Nanobody variants against a Nitratireductor response regulator

Target, a response regulator from Nitratireductor: MKQKLLDGLQIMLVEEEALIAMDMEQLCYDNGAARVVTFGTLSSAAAHAATASVDAAILDIRLQGQWATELGHTLAARQVPFIFATSYTDAEPIFTEFPGAIIVPKPYSDTELMQALVQATRTVRSRESS

Starting nanobody binder, numbered sequentially along the chain: QVQLVESGGGLVQAGGSLRLSCVVSGSSFSTRTIGWYRQAPGKQRELVAAISPSGYTAYVDSVKGRFTISKDNAKKTVYLQMNSLKPEDTADYFCNLFLGLTRGDGVWGQGTQVTVSS

Co-folded model of the target and the binder:
């Protein structure tokens, strides 16, 4: 049997557009995720990110007119791998706060999104084992 | 291996209510997002509402506040409660696995007809 890309992982999704969020959630389950939790606001996502067990996250860079900078810092401080999946292509200041973060521009393919998420998990795991 | 069977449609006066049921057979109910779709004569099939495994729900703007999607995991059933029905809600209603924003290759059953008279 092939092992699925997200097999057994707990995934956090942060996306304000409900149908896009549902598409992402289903894609994660199709790739073997054990649990997916989905947030449409930064405040609910931040509460979860501060204490809950999260193996990887997918973030938009801006929700409700606010940048996801603080959420990104919370995840980074807890060594939770994450990617940005976003329509924003010229939000240079936020991207300089997260050097090496993988950015997946919308529109993306299912494969493109999943490969980016897996790549992020490998990068963090390499730092932890060194 | 997933079968979805719709029921609950009928003729109703404008302002009335109907509750549609979608019985899902198969082992994947707990990990699949289920959507209600509709197709009026001469129009493309459109998503109406969806509910994810985590219970997250989405609605198109034209039905927000009037329609409620819910599910009963024990009965493997997804419901669409339709209130304040309008003649423009007249359509065949279908449930299916959520096909994404741009996917259109699902297998569709017979659906259940909703007719809203003025």
């Amino acid at each position: 049997m092939k092992q699925k890309l997200l097999d057994g992982l707990q995934i956090m999704l942060v996306e304000e557009e409900a149908l896009i969020a549902m598409d992402m959630e289903q894609l994660c389950y199709d790739n073997g995720a054990a649990r997916v939790v989905t947030f449409g606001t930064l405040s609910s996502a931040a509460a979860h990110a501060a204490t809950a067990s999260v193996d990887a996250a997918i973030l938009d860079i801006r929700l409700q007119g606010q940048w996801a900078t603080e959420l990104g810092h919370t995840l980074a401080a807890r060594q939770v791998p994450f990617i940005f999946a976003t329509s924003y292509t010229d939000a240079e200041p936020i991207f300089t706060e997260f050097p090496g973060a993988i950015i997946v521009p919308k529109p993306y393919s299912d494969t493109e999104l999943m490969q980016a998420l897996v790549q992020a998990t490998r990068t963090v795991r390499s730092r932890e084992s060194s | 291996q997933v079968q979805l069977v719709e029921s609950g449609g009928g003729l109703v006066q404008a302002g009335g209510s109907l509750r549609l049921s979608c019985v899902v057979s198969g082992s994947s109910f707990s990990t699949r997002t289920i959507g209600w779709y509709r197709q009026a004569p001469g129009k493309q099939r459109e998503l109406v509402a969806a509910i994810s495994p985590s219970g997250y729900t989405a609605y198109v703007d034209s039905v927000k506040g009037r329609f409620t999607i819910s599910k009963d995991n024990a009965k493997k059933t997804v419901y669409l409660q339709m209130n304040s029905l309008k003649p423009e809600d007249t359509a065949d209603y279908f449930c299916n696995l959520f096909l994404g924003l741009t996917r259109g290759d699902g297998v569709w059953g017979q659906g259940t007809q909703v007719t809203v008279s003025s």

All structures and binding effects here are computed, not measured.

The binder variant with Ala50 to Arg and Ser52 to Arg is predicted to associate far less readily than the starting design, which remains the running best. In CDR2, Ala50 sits against target Met22 and Ser52 hydrogen-bonds to target Glu25. The variant has no reliable bound structure. Arginine could pair with glutamate, but these sites may lack room for it.

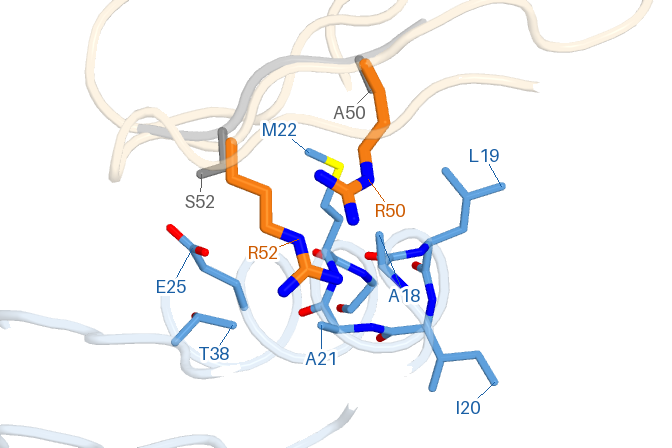
Ala50 to Arg and Ser52 to Arg, overlaid on the earlier pose near target Met22 and Glu25, with old side chains gray, new ones orange and target residues blue. Throughout, dashed lines are the polar contacts of just the one model drawn; a bond that most other predictions lack is treated as absent in the text.

For predicted binding, Tyr56 to Phe with Arg103 to Tyr is very harmful. Tyr56 in CDR2 lies against target Ala18, Met22 and Thr38, while Arg103 in CDR3 forms salt bridges with target Asp23 and Asp110. The new contacts are uncertain, but losing a charge beside those aspartates plausibly costs more than losing a hydroxyl.

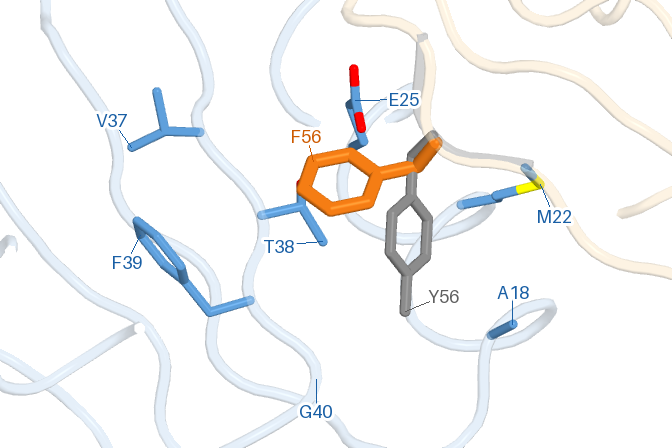
Tyr56 to Phe, overlaid on the earlier pose near target Ala18, Met22 and Thr38.

Arg32 to Lys with Ser54 to Tyr is expected to weaken binding. Arg32 in CDR1 rests against target Gln26, and Ser54 in CDR2 holds target Glu25 through backbone and side-chain hydrogen bonds. The variant cannot be placed with confidence. Lysine keeps the charge, but tyrosine probably holds its hydroxyl too far out to replace serine's.

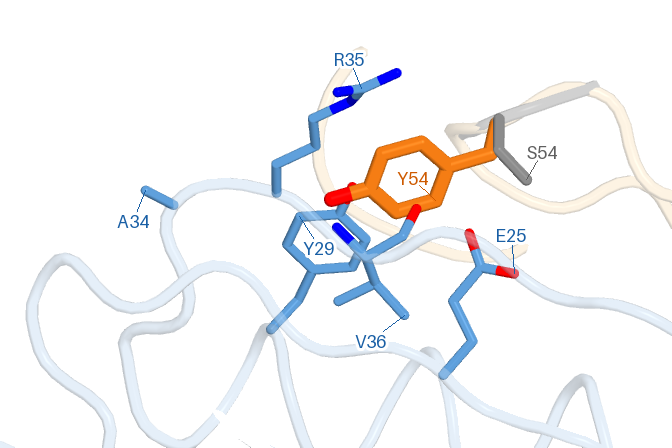
Ser54 to Tyr, overlaid on the earlier pose near target Glu25 and Tyr29.

When Arg32 to Lys and Arg103 to Trp are introduced into the running best, modelled binding is greatly weakened. No dependable pose emerges. Tryptophan cannot form salt bridges with target Asp23 and Asp110, a likely cause, though the swap beside target Gln26 may contribute.

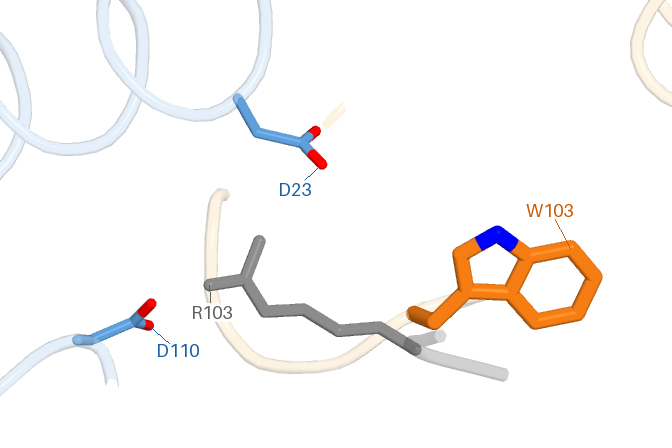
Arg103 to Trp, with target Asp23 and Asp110.

Tyr56 to Trp with Leu101 to Met is predicted to make this binder stick much less tightly. Leu101 in CDR3 touches target Leu19 and Ile20, and Tyr56 covers target Ala18, Met22 and Thr38. Both replacements can still pack against nonpolar surface, so shape may be the trouble, but without a trustworthy pose the cause stays open.

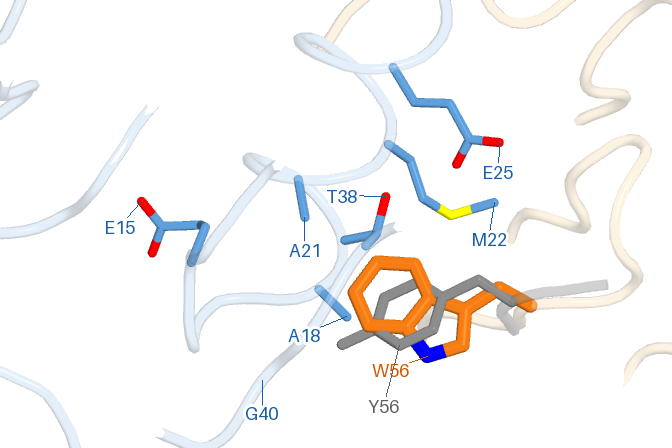
Tyr56 to Trp, with target Ala18, Met22 and Thr38.

As a result of Arg32 to Lys and Ala50 to Lys, much predicted affinity is lost. The bound arrangement is unresolved. As with arginine earlier, a long, charged side chain seems a poor substitute for alanine's methyl group against target Met22, although neither variant tests binder position 50 alone.

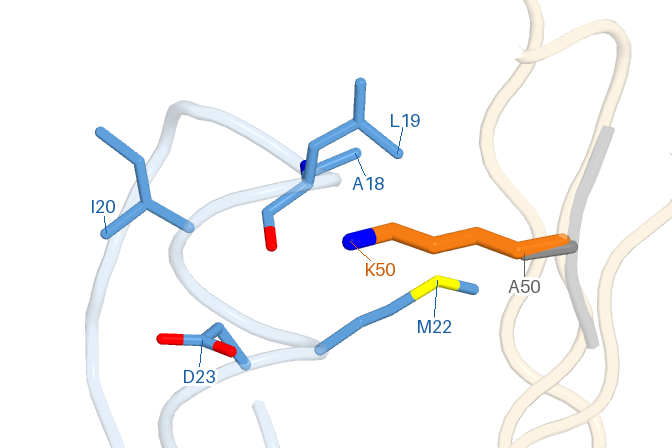
Ala50 to Lys, overlaid on the earlier pose near target Leu19 and Met22.

The variant with Arg32 to Tyr and Ala58 to Met is predicted to associate less readily than the running best. Before the swaps, Arg32 contacts target Gln26, and Ala58 in CDR2 contacts target Leu19 and Met22. Methionine is chemically reasonable for that hydrophobic patch, and with no credible new pose, the contacts do not explain the loss.

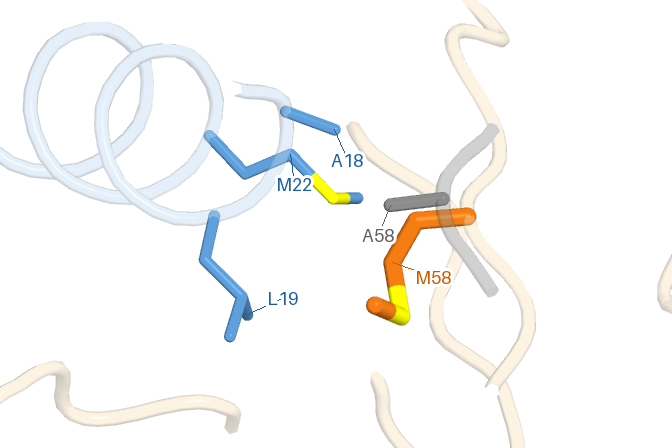
Ala58 to Met, with target Ala18, Leu19 and Met22.

For computed binding, Pro53 to Asp with Leu101 to Glu is very harmful. Pro53 in CDR2 leans on target Tyr29, and Leu101 on target Leu19 and Ile20. The variant's placement is uncertain. Both swaps trade nonpolar side chains for negative charges, which this acidic target face may repel.

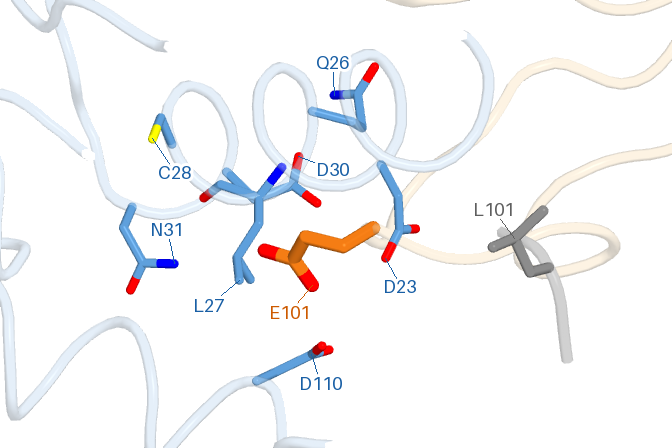
Leu101 to Glu, overlaid on the earlier pose near target Asp23, Asp30 and Asp110.

Ile51 to Leu with Arg103 to Phe is expected to weaken binding sharply. Ile51 in CDR2 only grazes target Met22, and leucine is a conservative replacement. No convincing complex forms in the prediction, and the likelier cause is removing the charge that pairs with target Asp23 and Asp110.

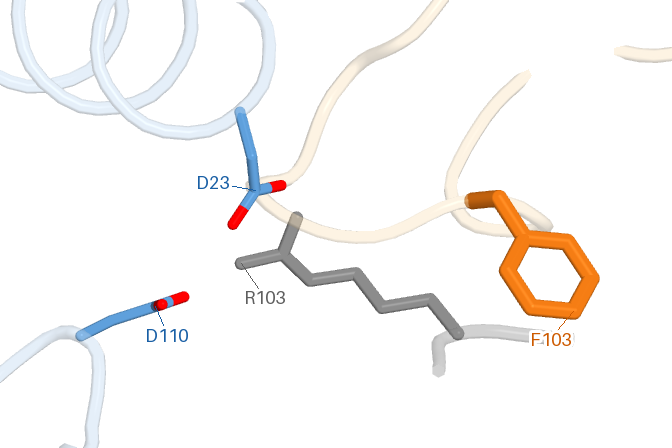
Arg103 to Phe, overlaid on the earlier pose near target Asp23 and Asp110.

When Tyr56 to Gln and Arg103 to Ser are introduced into the running best, predicted binding is weakened. The pose is again in doubt. Glutamine offers target Ala18 and Met22 less nonpolar surface, and serine offers the target aspartates no charge, so either swap could be responsible.

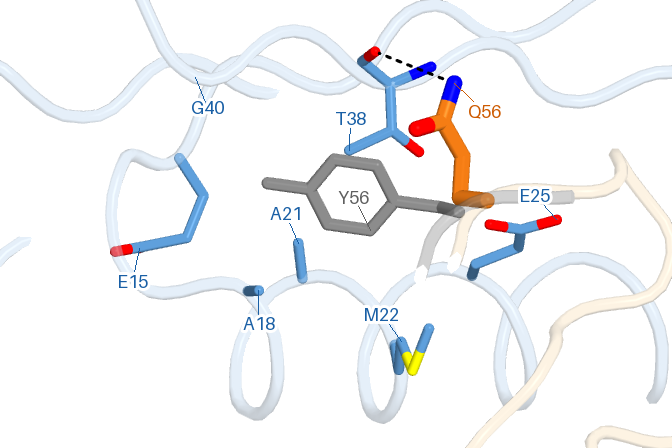
Tyr56 to Gln, with target Ala18, Met22 and Thr38.

Arg32 to Ser with Ser54 to Lys is predicted to make the binder stick far less tightly. No settled pose shows the lysine pairing with target Glu25. Together with the tyrosine result, this suggests that binder position 54 needs serine's short hydrogen-bonding reach, though shortening Arg32 beside target Gln26 may also matter.

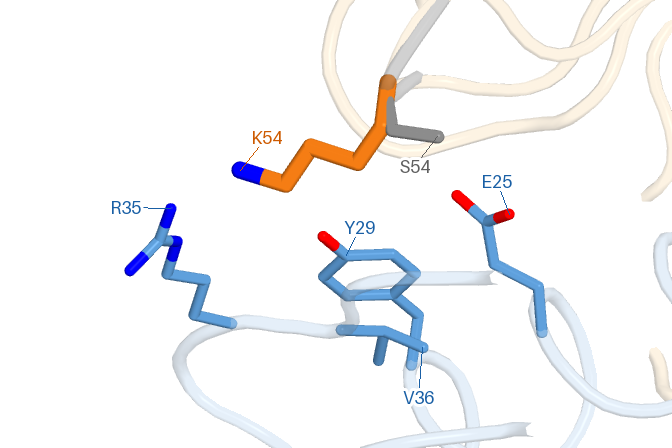
Ser54 to Lys, overlaid on the earlier pose near target Glu25 and Tyr29.

As a result of Tyr56 to Leu and Phe98 to Gly, predicted affinity is gained, and both swaps enter the running best. Leu56 keeps contact with target Ala18 and Met22 but not Thr38. Phe98 in CDR3 lies against target Leu19, Met22 and Asp23, whereas Gly98 makes no persistent contact. Binder Pro53 now touches target Glu25, and binder Leu101 leaves target Leu19 and Ile20. These changes, mostly losses, do not explain the gain. Removing bulky rings may let the loops settle more comfortably, but neither swap can be credited alone.

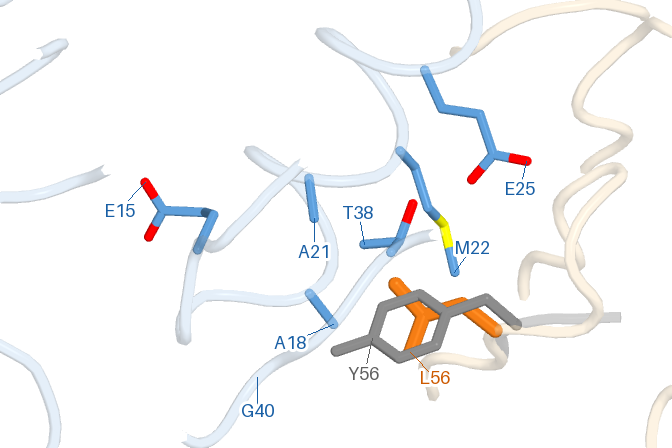
Tyr56 to Leu, with target Ala18, Met22 and Thr38.

The variant with Thr31 to Ile and Arg103 to Trp is predicted to associate less readily than the new running best. In CDR1, Ile31 preserves threonine's backbone hydrogen bond to target Gln26 and its contact with target Tyr29. Trp103 has no lasting hold on the target, giving up arginine's packing against target Asp23 and Gln26 and its salt bridges to target Asp23 and Asp110. A new salt bridge from binder Arg32 to target Asp30 apparently fails to compensate.

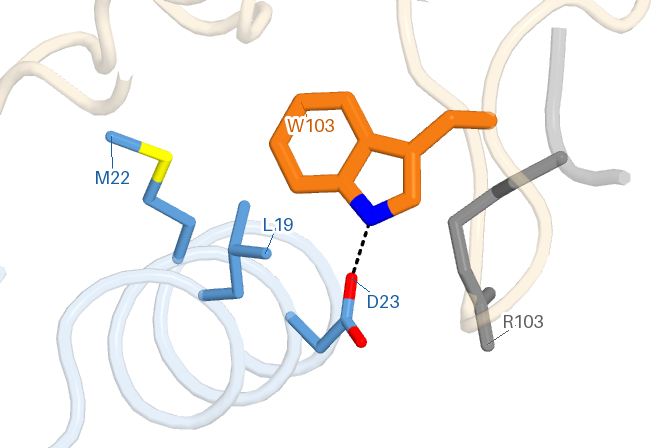
Arg103 to Trp, with the old binder overlaid on the new pose near target Leu19, Met22 and Asp23.

For modelled binding, Leu56 to Phe with Ala58 to Val is harmful. Phe56 keeps target Ala18 and Met22 and adds Thr38. Val58 keeps target Met22 but trades Leu19 for Ala18, while binder Leu101 regains target Leu19. The contacts give no clear reason for the loss, though a ring and a branched side chain may crowd each other over the same patch.

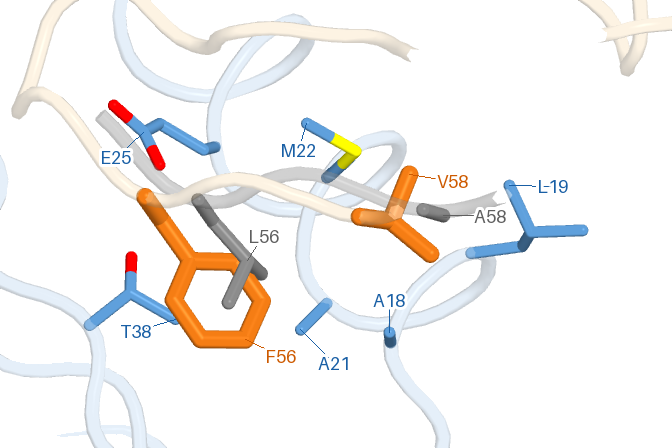
Leu56 to Phe and Ala58 to Val, with target Ala18, Leu19, Met22 and Thr38.

Pro53 to Thr with Arg103 to Leu is expected to weaken binding severely. In the running best, Pro53 rests on target Glu25 and Tyr29, and Arg103 bridges target Asp23 and Asp110. The variant has no well-defined pose. Leucine removes the charge, and losing proline may also loosen CDR2.

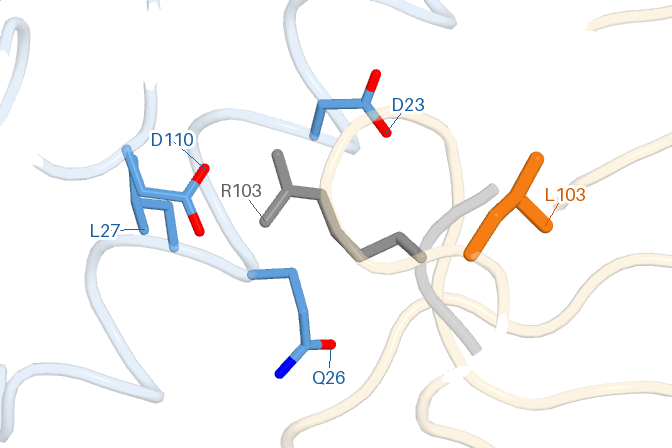
Arg103 to Leu, with target Asp23, Gln26, Leu27 and Asp110.

When Ile51 to Leu and Ala58 to Tyr are introduced into the running best, predicted binding is improved, and both swaps are carried forward. Leu51, like isoleucine, only brushes target Met22. Tyr58 meets target Leu19 and Met22 as alanine does, but its flat ring may cover them more fully. Binder Leu56 shifts from target Ala18 to Ala21, and binder Thr31 loses its backbone hydrogen bond to target Gln26. The two swaps' contributions cannot be separated.

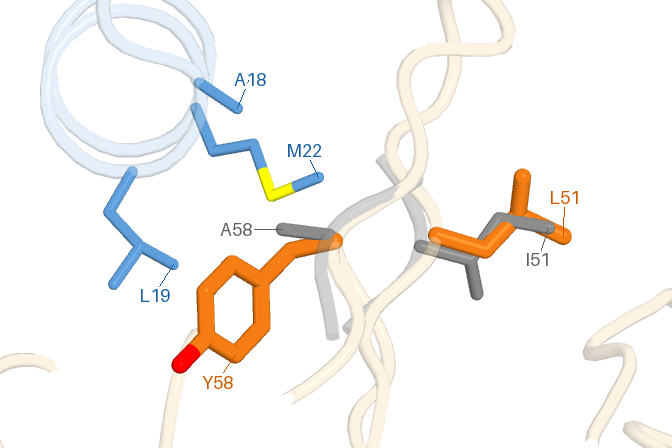
Ile51 to Leu and Ala58 to Tyr, with target Ala18, Leu19 and Met22.

Ser52 to Asp with Arg103 to Asn is predicted to make the binder stick much less tightly. The variant yields no reliable complex. Aspartate replaces a hydrogen-bond donor to target Glu25 with a like charge, probably causing repulsion. Asparagine lacks arginine's charge for target Asp23 and Asp110 and may be too short to lie along target Gln26 and Leu27.

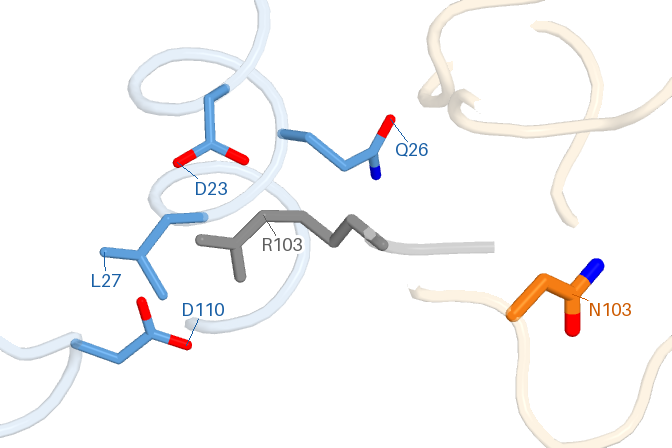
Arg103 to Asn, overlaid on the earlier pose near target Asp23, Gln26, Leu27 and Asp110.

The best design overall carries Ile51 to Leu, Tyr56 to Leu, Ala58 to Tyr and Phe98 to Gly. It is predicted to bind far better than the starting design, with a confidently modelled interface.

Final sequence: QVQLVESGGGLVQAGGSLRLSCVVSGSSFSTRTIGWYRQAPGKQRELVAALSPSGLTYYVDSVKGRFTISKDNAKKTVYLQMNSLKPEDTADYFCNLGLGLTRGDGVWGQGTQVTVSS

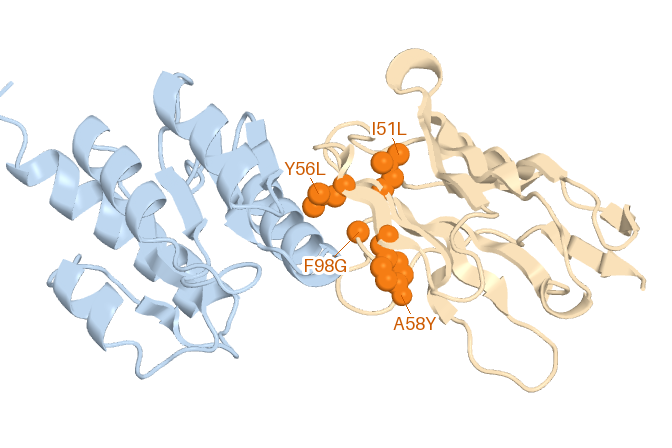
The whole final complex, with the target pale blue, the binder pale orange and side chains that differ from the start as orange spheres.

Against this target, the predictions favor a binder that covers the hydrophobic helical patch at target Leu19 and Met22 while satisfying the acidic residues around it. Every variant pairs two swaps, so preferences at single positions are inferences.

The most consistent preference is for arginine at binder position 103, bridging target Asp23 and Asp110: every variant that replaces it fares worse. The predictions also favor small hydrogen-bond donors, Ser52 and Ser54, facing target Glu25, and Pro53 against target Tyr29. In the final model, binder Thr31 also touches that tyrosine, and binder Thr33 makes a backbone hydrogen bond to target Gln26.

Over the hydrophobic patch, the favored binder combination is a small Ala50, an aliphatic Leu56 and an aromatic Tyr58, supported by framework Leu47 and CDR3 Leu99. Leu51 and Gly98 accompany the gains with little or no direct contact. The predictions argue against long, charged side chains at binder position 50, bulky or charged replacements for the two serines, new acidic residues facing this already acidic surface, and assuming that added contacts alone make a better design.